# Nanobody variants against a PemK/MazF family toxin

The target was a type II toxin-antitoxin system PemK/MazF family toxin from Nocardioidaceae.

Target sequence: MDQKAARTAATKAFKAGGMPLRKGHHRLGDPKRDDIVWYIDLRAQAAGPSAPLRFEIGCWVAALNHPEPEGGPVDCPLLLDRPVASTTPAEMGEEVGELVGLVGDLDSVAALREALAEGALGRPLVDQSLRTLLDE

Starting nanobody, numbered sequentially rather than by an antibody scheme: EVQLVESGGGLVQPGGSLTLSCAASGSFYSIIKMAWYRQAPGKKRELVAEIRDDGDTIYMDSVKGRFTISRDNAKNSVYLQMNSLRAEDTAVYYCAARIYFEDGIVEPHWGQGTLVTVSS

Computed backbone of the complex, before any changes:
């Protein structure tokens, strides 16, 4: 699956799942209203139309009073990535749907804390201020 | 602990060129992104250019085509090539990086700044 086809399928699936592009990033939630906002970018590992893709996933947390993450996931206090496993547009639709479902269930600090403790998000990179909040 | 050290600032005539360098040293796992900011007297600090670990770049509009950011991941260094310099480019330039450690903690780091003066 070439990168253009993968991006088209992913964008469509993210939008269908409630994560349309907002300022260049797929966003679930509203940082002006919600406790938790998720940002997902689809990024290439190298230049070129056949380069492997990965999801870059960030969680913004209102309680930390950080600015809105204009760089998307990379500016979030929680950051993780997942290699894209899909090899077809139909598989991409399913993979994105599962990812949106996972982050959509994590809409509070309590849910996020539980998911991290259970290993549901693997081993994300965590800002010190978020680590402190989670340990309360 | 991590330190960012800038170098390469100085006095240059309009139309001239300078290269700024910034090296990260210390114990860390990786650098997610590196950037140059600048602050002119009486103005707010502003992003000049940013480069991600995968090579993706962002430039402010007024420097596009004149400035080039690059990084050397092996040396944990970022560079800003500044060409066709103008008086309005006069500022203190700051290196910034978002760095993560083996325990998964992410922290922003700032250098002390290097002065660039563009004057005839």
């Amino acid at each position: 699956m070439d990168q253009k086809a993968a991006r088209t399928a992913a964008t469509k699936a993210f939008k269908a799942g409630g994560m349309p592009l907002r300022k260049g990033h797929h966003r679930l939630g509203d940082p002006k209203r919600d406790d938790i906002v998720w940002y997902i970018d689809l990024r290439a590992q190298a230049a070129g139309p056949s380069a492997p893709l990965r999801f870059e996933i960030g969680c913004w947390v209102a309680a930390l009073n950080h600015p809105e993450p204009e760089g998307g996931p990379v500016d979030c206090p929680l950051l993780l990535d997942r290699p894209v496993a899909s090899t077809t547009p139909a598989e991409m639709g399913e993979e994105v749907g599962e990812l949106v479902g996972l982050v959509g269930d994590l809409d509070s600090v309590a849910a996020l804390r539980e998911a991290l403790a259970e290993g549901a998000l693997g081993r994300p990179l965590v800002d010190q201020s978020l680590r402190t909040l989670l340990d309360e | 602990e991590v330190q960012l050290v800038e170098s390469g600032g100085g006095l240059v005539q309009p139309g001239g060129s300078l290269t700024l360098s910034c090296a990260a040293s210390g114990s860390f796992y990786s650098i997610i992104k590196m950037a140059w900011y600048r602050q002119a007297p009486g103005k707010k600090r502003e992003l000049v250019a940013e480069i991600r670990d995968d090579g993706d770049t962002i430039y402010m509009d007024s420097v596009k085509g004149r400035f080039t950011i690059s990084r050397d991941n092996a040396k944990n260094s970022v560079y800003l090539q500044m060409n066709s310099l103008r008086a309005e480019d006069t500022a203190v330039y700051y290196c910034a990086a978002r760095i993560y450690f083996e325990d998964g903690i992410v922290e922003p780091h700032w250098g002390q700044g290097t002065l660039v003066t563009v004057s005839s």

All structures and binding effects described here were predicted, not measured.

## I105N

I105N, in the binder's CDR3, was predicted to impair binding. Ile105 had rested against Gln128 and Arg131 in a target helix, and the mutant could not be placed reliably. A short polar amide may be a poor partner for the aliphatic stretches of those side chains. The starting design remained the running best.

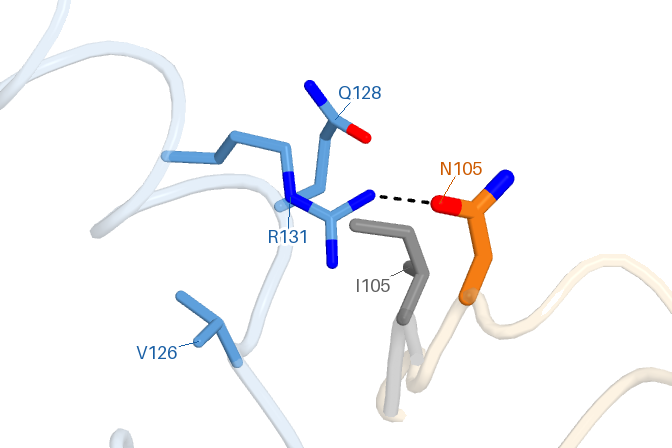
I105N is shown with the old side chain in gray, the new one in orange, and target Val126, Gln128 and Arg131 in blue. Throughout, dashed lines are the polar contacts of just the one model drawn; some don't hold up in repeat predictions, and the text doesn't count them.

## R52F/R98N

Predicted affinity fell with R52F/R98N. The binder's Arg52, in CDR2, had formed a salt bridge with target Glu56 and lain against target Arg43 and Val74. Its Arg98, in CDR3, had hydrogen-bonded to the target backbone at Val74 and Cys76. No dependable binding geometry emerged, and the cost could not be divided between the two arginines. Both were retained.

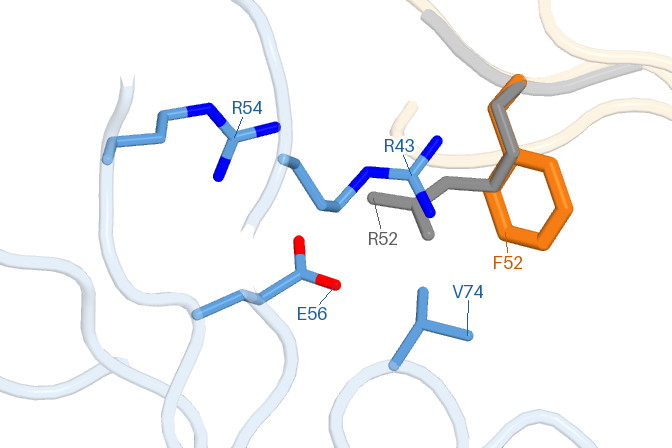
R52F is overlaid on the earlier design's pose, near target Arg43, Arg54, Glu56 and Val74.

## D54N

The CDR2 mutant D54N was expected to be a weaker binder and was set aside. Binder Asp54 had paired with Arg43 on a target strand. Asparagine keeps the shape but removes the charge, so loss of that attraction was a plausible cause, although the mutant's placement was too uncertain to confirm it.

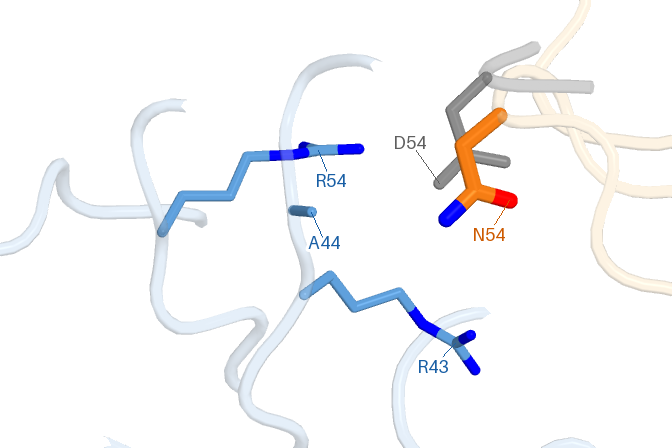
D54N is shown beside target Arg43, Ala44 and Arg54.

## S30Y/D56G

Together, S30Y in CDR1 and D56G in CDR2 were predicted to impair binding. Binder Ser30 had made no consistent contact, whereas binder Asp56 had formed a salt bridge with target Arg43. Glycine cannot supply that charge and may loosen the loop, but the mutant lacked a trustworthy pose and the bulky tyrosine could also have contributed. Neither change was kept.

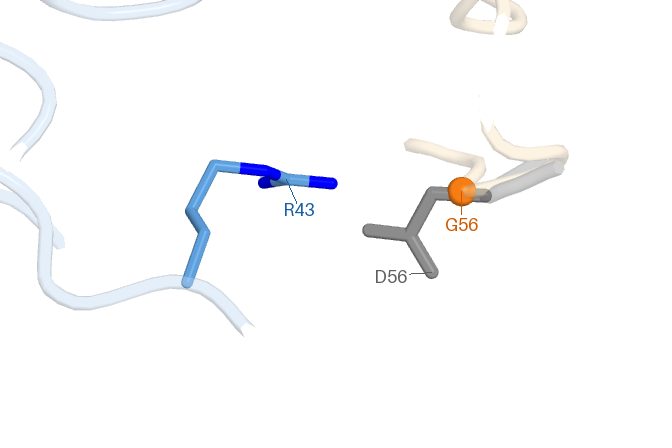
D56G is shown with target Arg43.

## V106L

Predicted affinity rose sharply with V106L in CDR3. Binder Val106 had touched target Leu125 while its backbone hydrogen-bonded to that of target Val126. Leucine preserved both interactions and also reached Leu79 on a target strand. The longer side chain probably filled this hydrophobic patch more completely without disturbing the backbone pairing. This mutant became the running best.

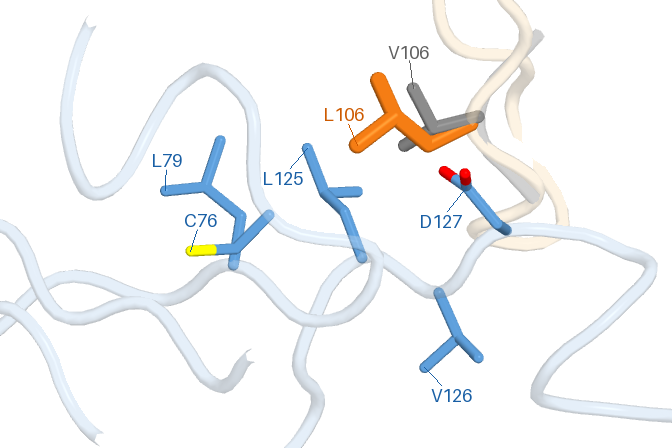
V106L is shown among target Cys76, Leu79, Leu125, Val126 and Asp127.

## K33L

K33L, in CDR1, was expected to give a much weaker binder and was dropped. The binder's Lys33 had leaned on target Val74 and formed a salt bridge with target Asp75, both helical residues. The mutant had no reliable pose. Leucine offers hydrocarbon surface but no charge, which suggested that the pairing with the aspartate mattered.

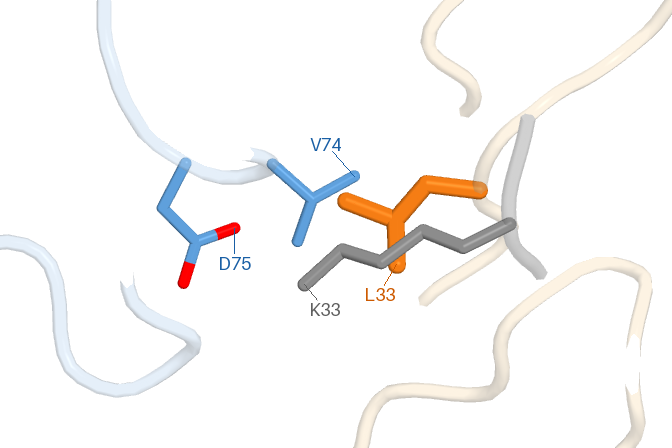
K33L is shown next to target Val74 and Asp75.

## K33D/G104L

With K33D/G104L, predicted affinity fell steeply. The first change put a negative charge where binder Lys33 had met target Asp75. The second added bulk at CDR3 Gly104, whose backbone had bonded to that of target Val126. Repulsion and loop strain were both possible, but the uncertain model could not distinguish them. The running best stayed as it was.

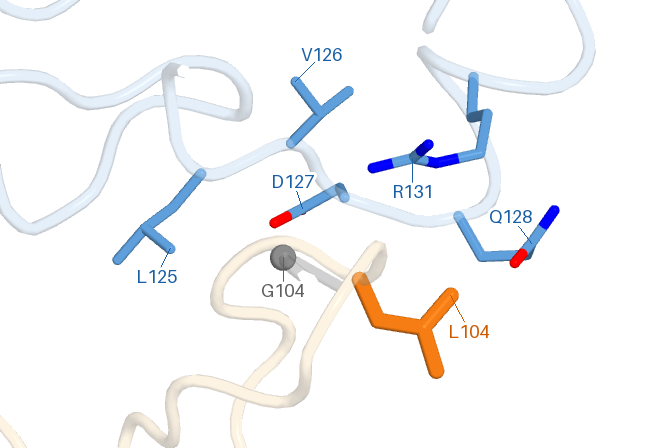
G104L is overlaid on the earlier design's pose, with target Leu125, Val126, Asp127, Gln128 and Arg131.

## L106Y

The modelled interface deteriorated badly with L106Y. The binder's tyrosine still contacted target Leu79 and Leu125, and it also touched target Val74 and hydrogen-bonded to its backbone. However, neither it nor binder Gly104 kept the backbone bond to target Val126. Binder Arg98 lost the salt bridge it made with target Asp127 in the running best, and binder Ile105 left target Arg131. The ring seemed too large to fit without displacing CDR3, and leucine was retained.

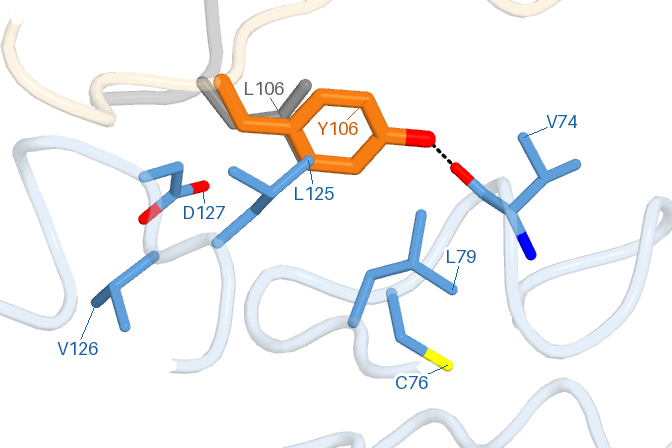
L106Y is shown among target Val74, Cys76, Leu79, Leu125, Val126 and Asp127.

## G104V

G104V was predicted to impair binding and was not kept. The binder's valine only grazed target Leu125, Val126 and Arg131, and glycine's backbone bond to Val126 disappeared. Nearby, binder Asp103 gained a salt bridge with target Arg131, while binder Ile105 moved from that arginine to target Leu125 and Val126. The binder's Arg98 and Leu106 lost hold of target Asp127 and Leu79, respectively. Glycine probably allowed a loop shape that a branched residue could not easily adopt.

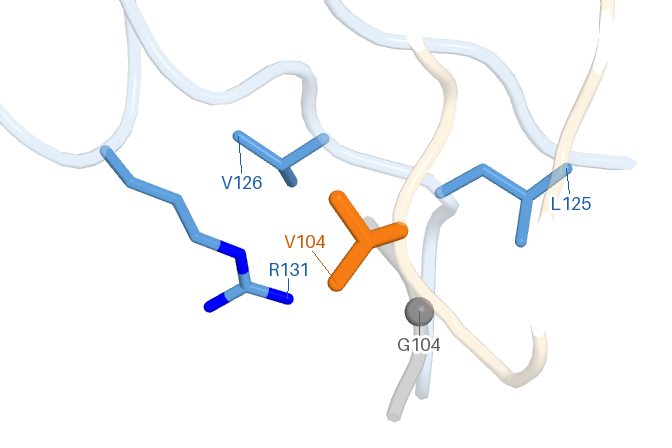
G104V is shown near target Leu125, Val126 and Arg131.

## I105G

Predicted affinity was essentially unchanged by I105G, and the running best kept isoleucine. Glycine gave up the packing against target Gln128 and Arg131, leaving only a glancing approach to target Val126 and Arg131. That packing therefore seemed dispensable. The earlier I105N penalty may have reflected asparagine itself, or the Val106 background in which it was tried.

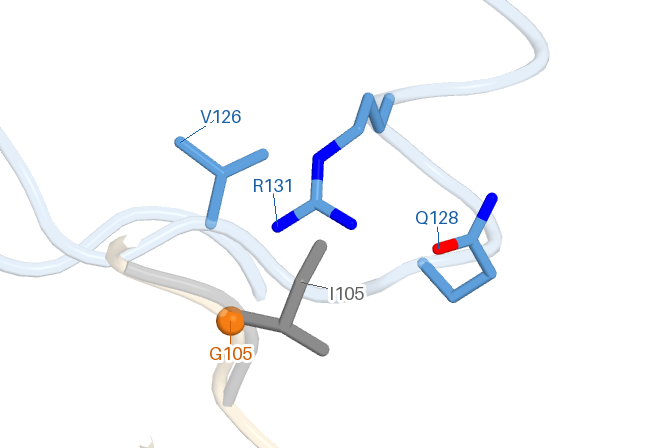
I105G is shown with target Val126, Gln128 and Arg131.

## K33L/Y100V

The modelled interface deteriorated with K33L/Y100V, and neither change was carried forward. Binder Leu33 merely brushed target Asp75, without lysine's salt bridge or its contact with target Val74. In CDR3, Val100 met target Leu125 as tyrosine had. Binder Ile32 and Leu106 lost contact with target Val74 and Leu79, respectively, and binder Glu50 now lay near the like-charged target Asp75. The contacts did not explain why the penalty was milder than for K33L alone.

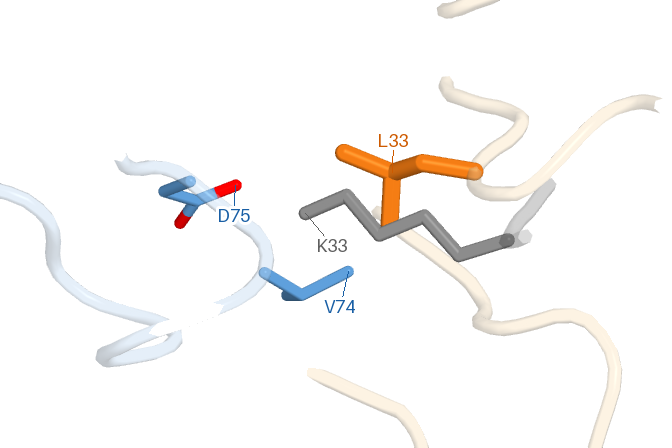
The K33L change of this mutant is shown beside target Val74 and Asp75.

## R52W

R52W was predicted to impair binding severely and was discarded. Binder Arg52 had reached target Glu56 despite lying close to the positive target residues Arg43 and Arg54. Tryptophan would relieve that repulsion, yet the mutant could not be positioned with confidence. Losing the salt bridge, accommodating a rigid ring, or both probably outweighed any relief.

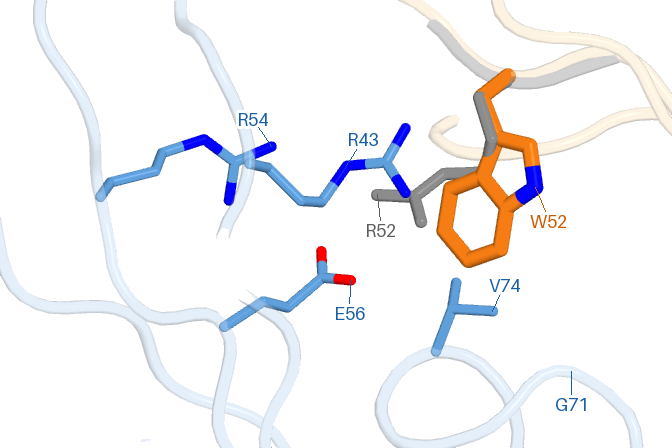
R52W is overlaid on the earlier design's pose, among target Arg43, Arg54, Glu56, Gly71 and Val74.

## K33Y

A much weaker binder was expected from K33Y, so lysine stayed. Tyrosine could in principle cover target Val74, but it cannot replace the salt bridge to target Asp75, and no convincing pose was found. Every mutant lacking binder Lys33 had fared worse, consistent with a need for positive charge there.

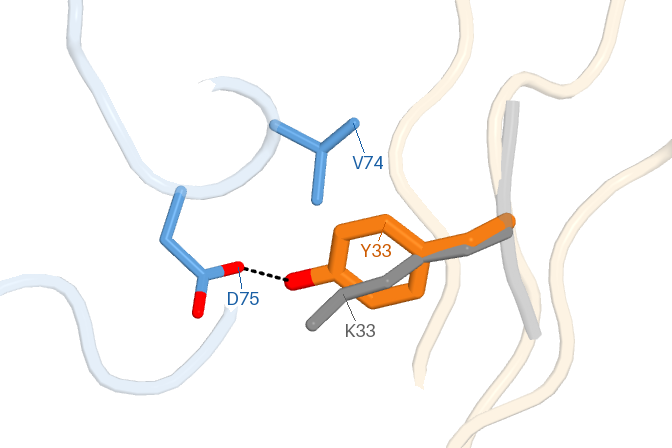
K33Y is shown with target Val74 and Asp75.

## D54T

Predicted affinity fell with D54T. The binder's threonine still engaged target Arg43, but through a hydrogen bond in place of aspartate's salt bridge. The neutral hydroxyl apparently did not make up for the lost charge, and the change was not adopted.

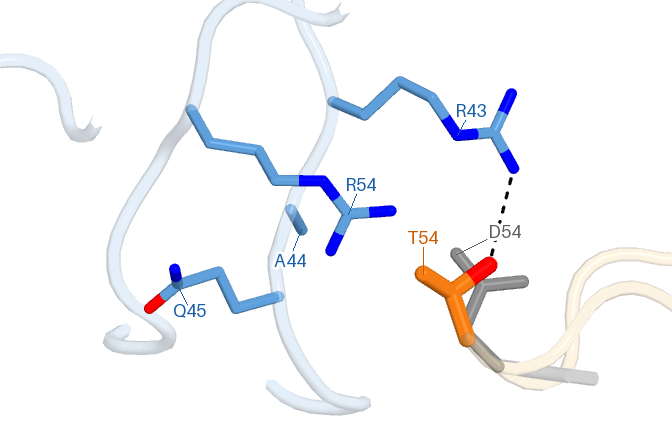
D54T is shown near target Arg43, Ala44, Gln45 and Arg54.

## I32L/I58N

The modelled interface improved with I32L/I58N. In CDR1, Leu32 sat against target Val74 as isoleucine had, while CDR2 position 58 made no lasting contact before or after. The backbone of binder Gly104 gained a hydrogen bond to target Arg131, although binder Glu50 came near the like-charged target Asp75. Contacts at the changed sites did not explain the gain, and neither change could be credited alone. Both joined V106L in the running best.

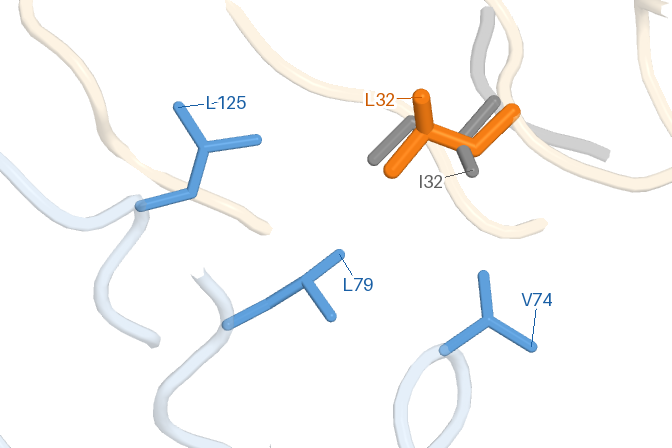
I32L is shown beside target Val74, Leu79 and Leu125.

## D54N/P108W

D54N/P108W was expected to be a stronger binder and became the running best. Binder Asn54 hydrogen-bonded to target Arg43 and the backbone of target Ala44, while binder Asp53 took up a salt bridge with Arg43. In CDR3, Pro108 had scarcely reached target Asp127, whereas Trp108 lay against target Asp75. Binder Arg52 was no longer close to target Arg54. Contacts from binder Arg98 to target Asp75 and from binder Gly104 to target Arg131 were lost.

D54N alone had been unfavorable in the starting design. The tryptophan's added surface or the substitute salt bridge may have made the difference, but the background had also changed and P108W was never tried alone.

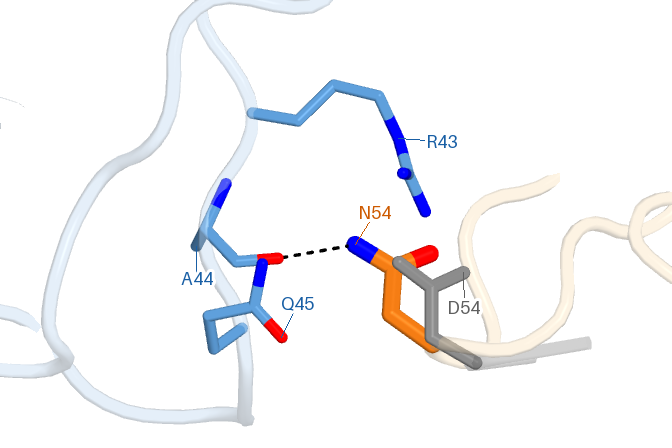
The D54N change of this mutant is shown with target Arg43, Ala44 and Gln45.

## Final design

The overall best was I32L/D54N/I58N/V106L/P108W. Its interface was modelled with confidence, and its predicted affinity was far above that of the start.

Final sequence: EVQLVESGGGLVQPGGSLTLSCAASGSFYSILKMAWYRQAPGKKRELVAEIRDNGDTNYMDSVKGRFTISRDNAKNSVYLQMNSLRAEDTAVYYCAARIYFEDGILEWHWGQGTLVTVSS

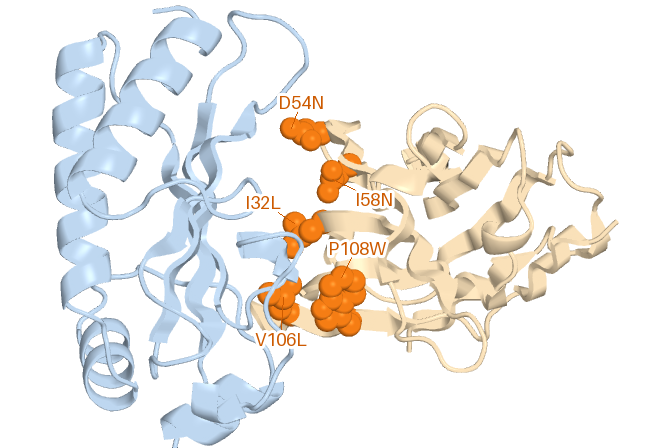
The whole final complex is shown with the target in pale blue, the binder in pale orange, and side chains that differ from the start as orange spheres.

## What this target wants from a binder

The predictions favored a CDR3 that paired its backbone with target Val126 and filled the hydrophobic patch at target Leu79 and Leu125. Leucine at binder position 106 suited that patch far better than valine or tyrosine. Glycine was preferred at binder position 104, while position 105 tolerated losing its side chain but fared worse with asparagine.

They also favored complementary charges: binder Lys33 against target Asp75, binder Arg52 against target Glu56, and an acidic CDR2 residue beside target Arg43. In the best model, the binder's Leu32, Tyr100 and Trp108 covered target Val74, Leu125 and Asp75, respectively, and its Arg98 linked the target backbone to target Asp127, although none of these positions was varied alone.

The predictions argued against removing the positive charge at binder position 33, placing aromatic rings at 52 or 106, adding branched side chains at 104, and neutralizing 54 without compensating contacts.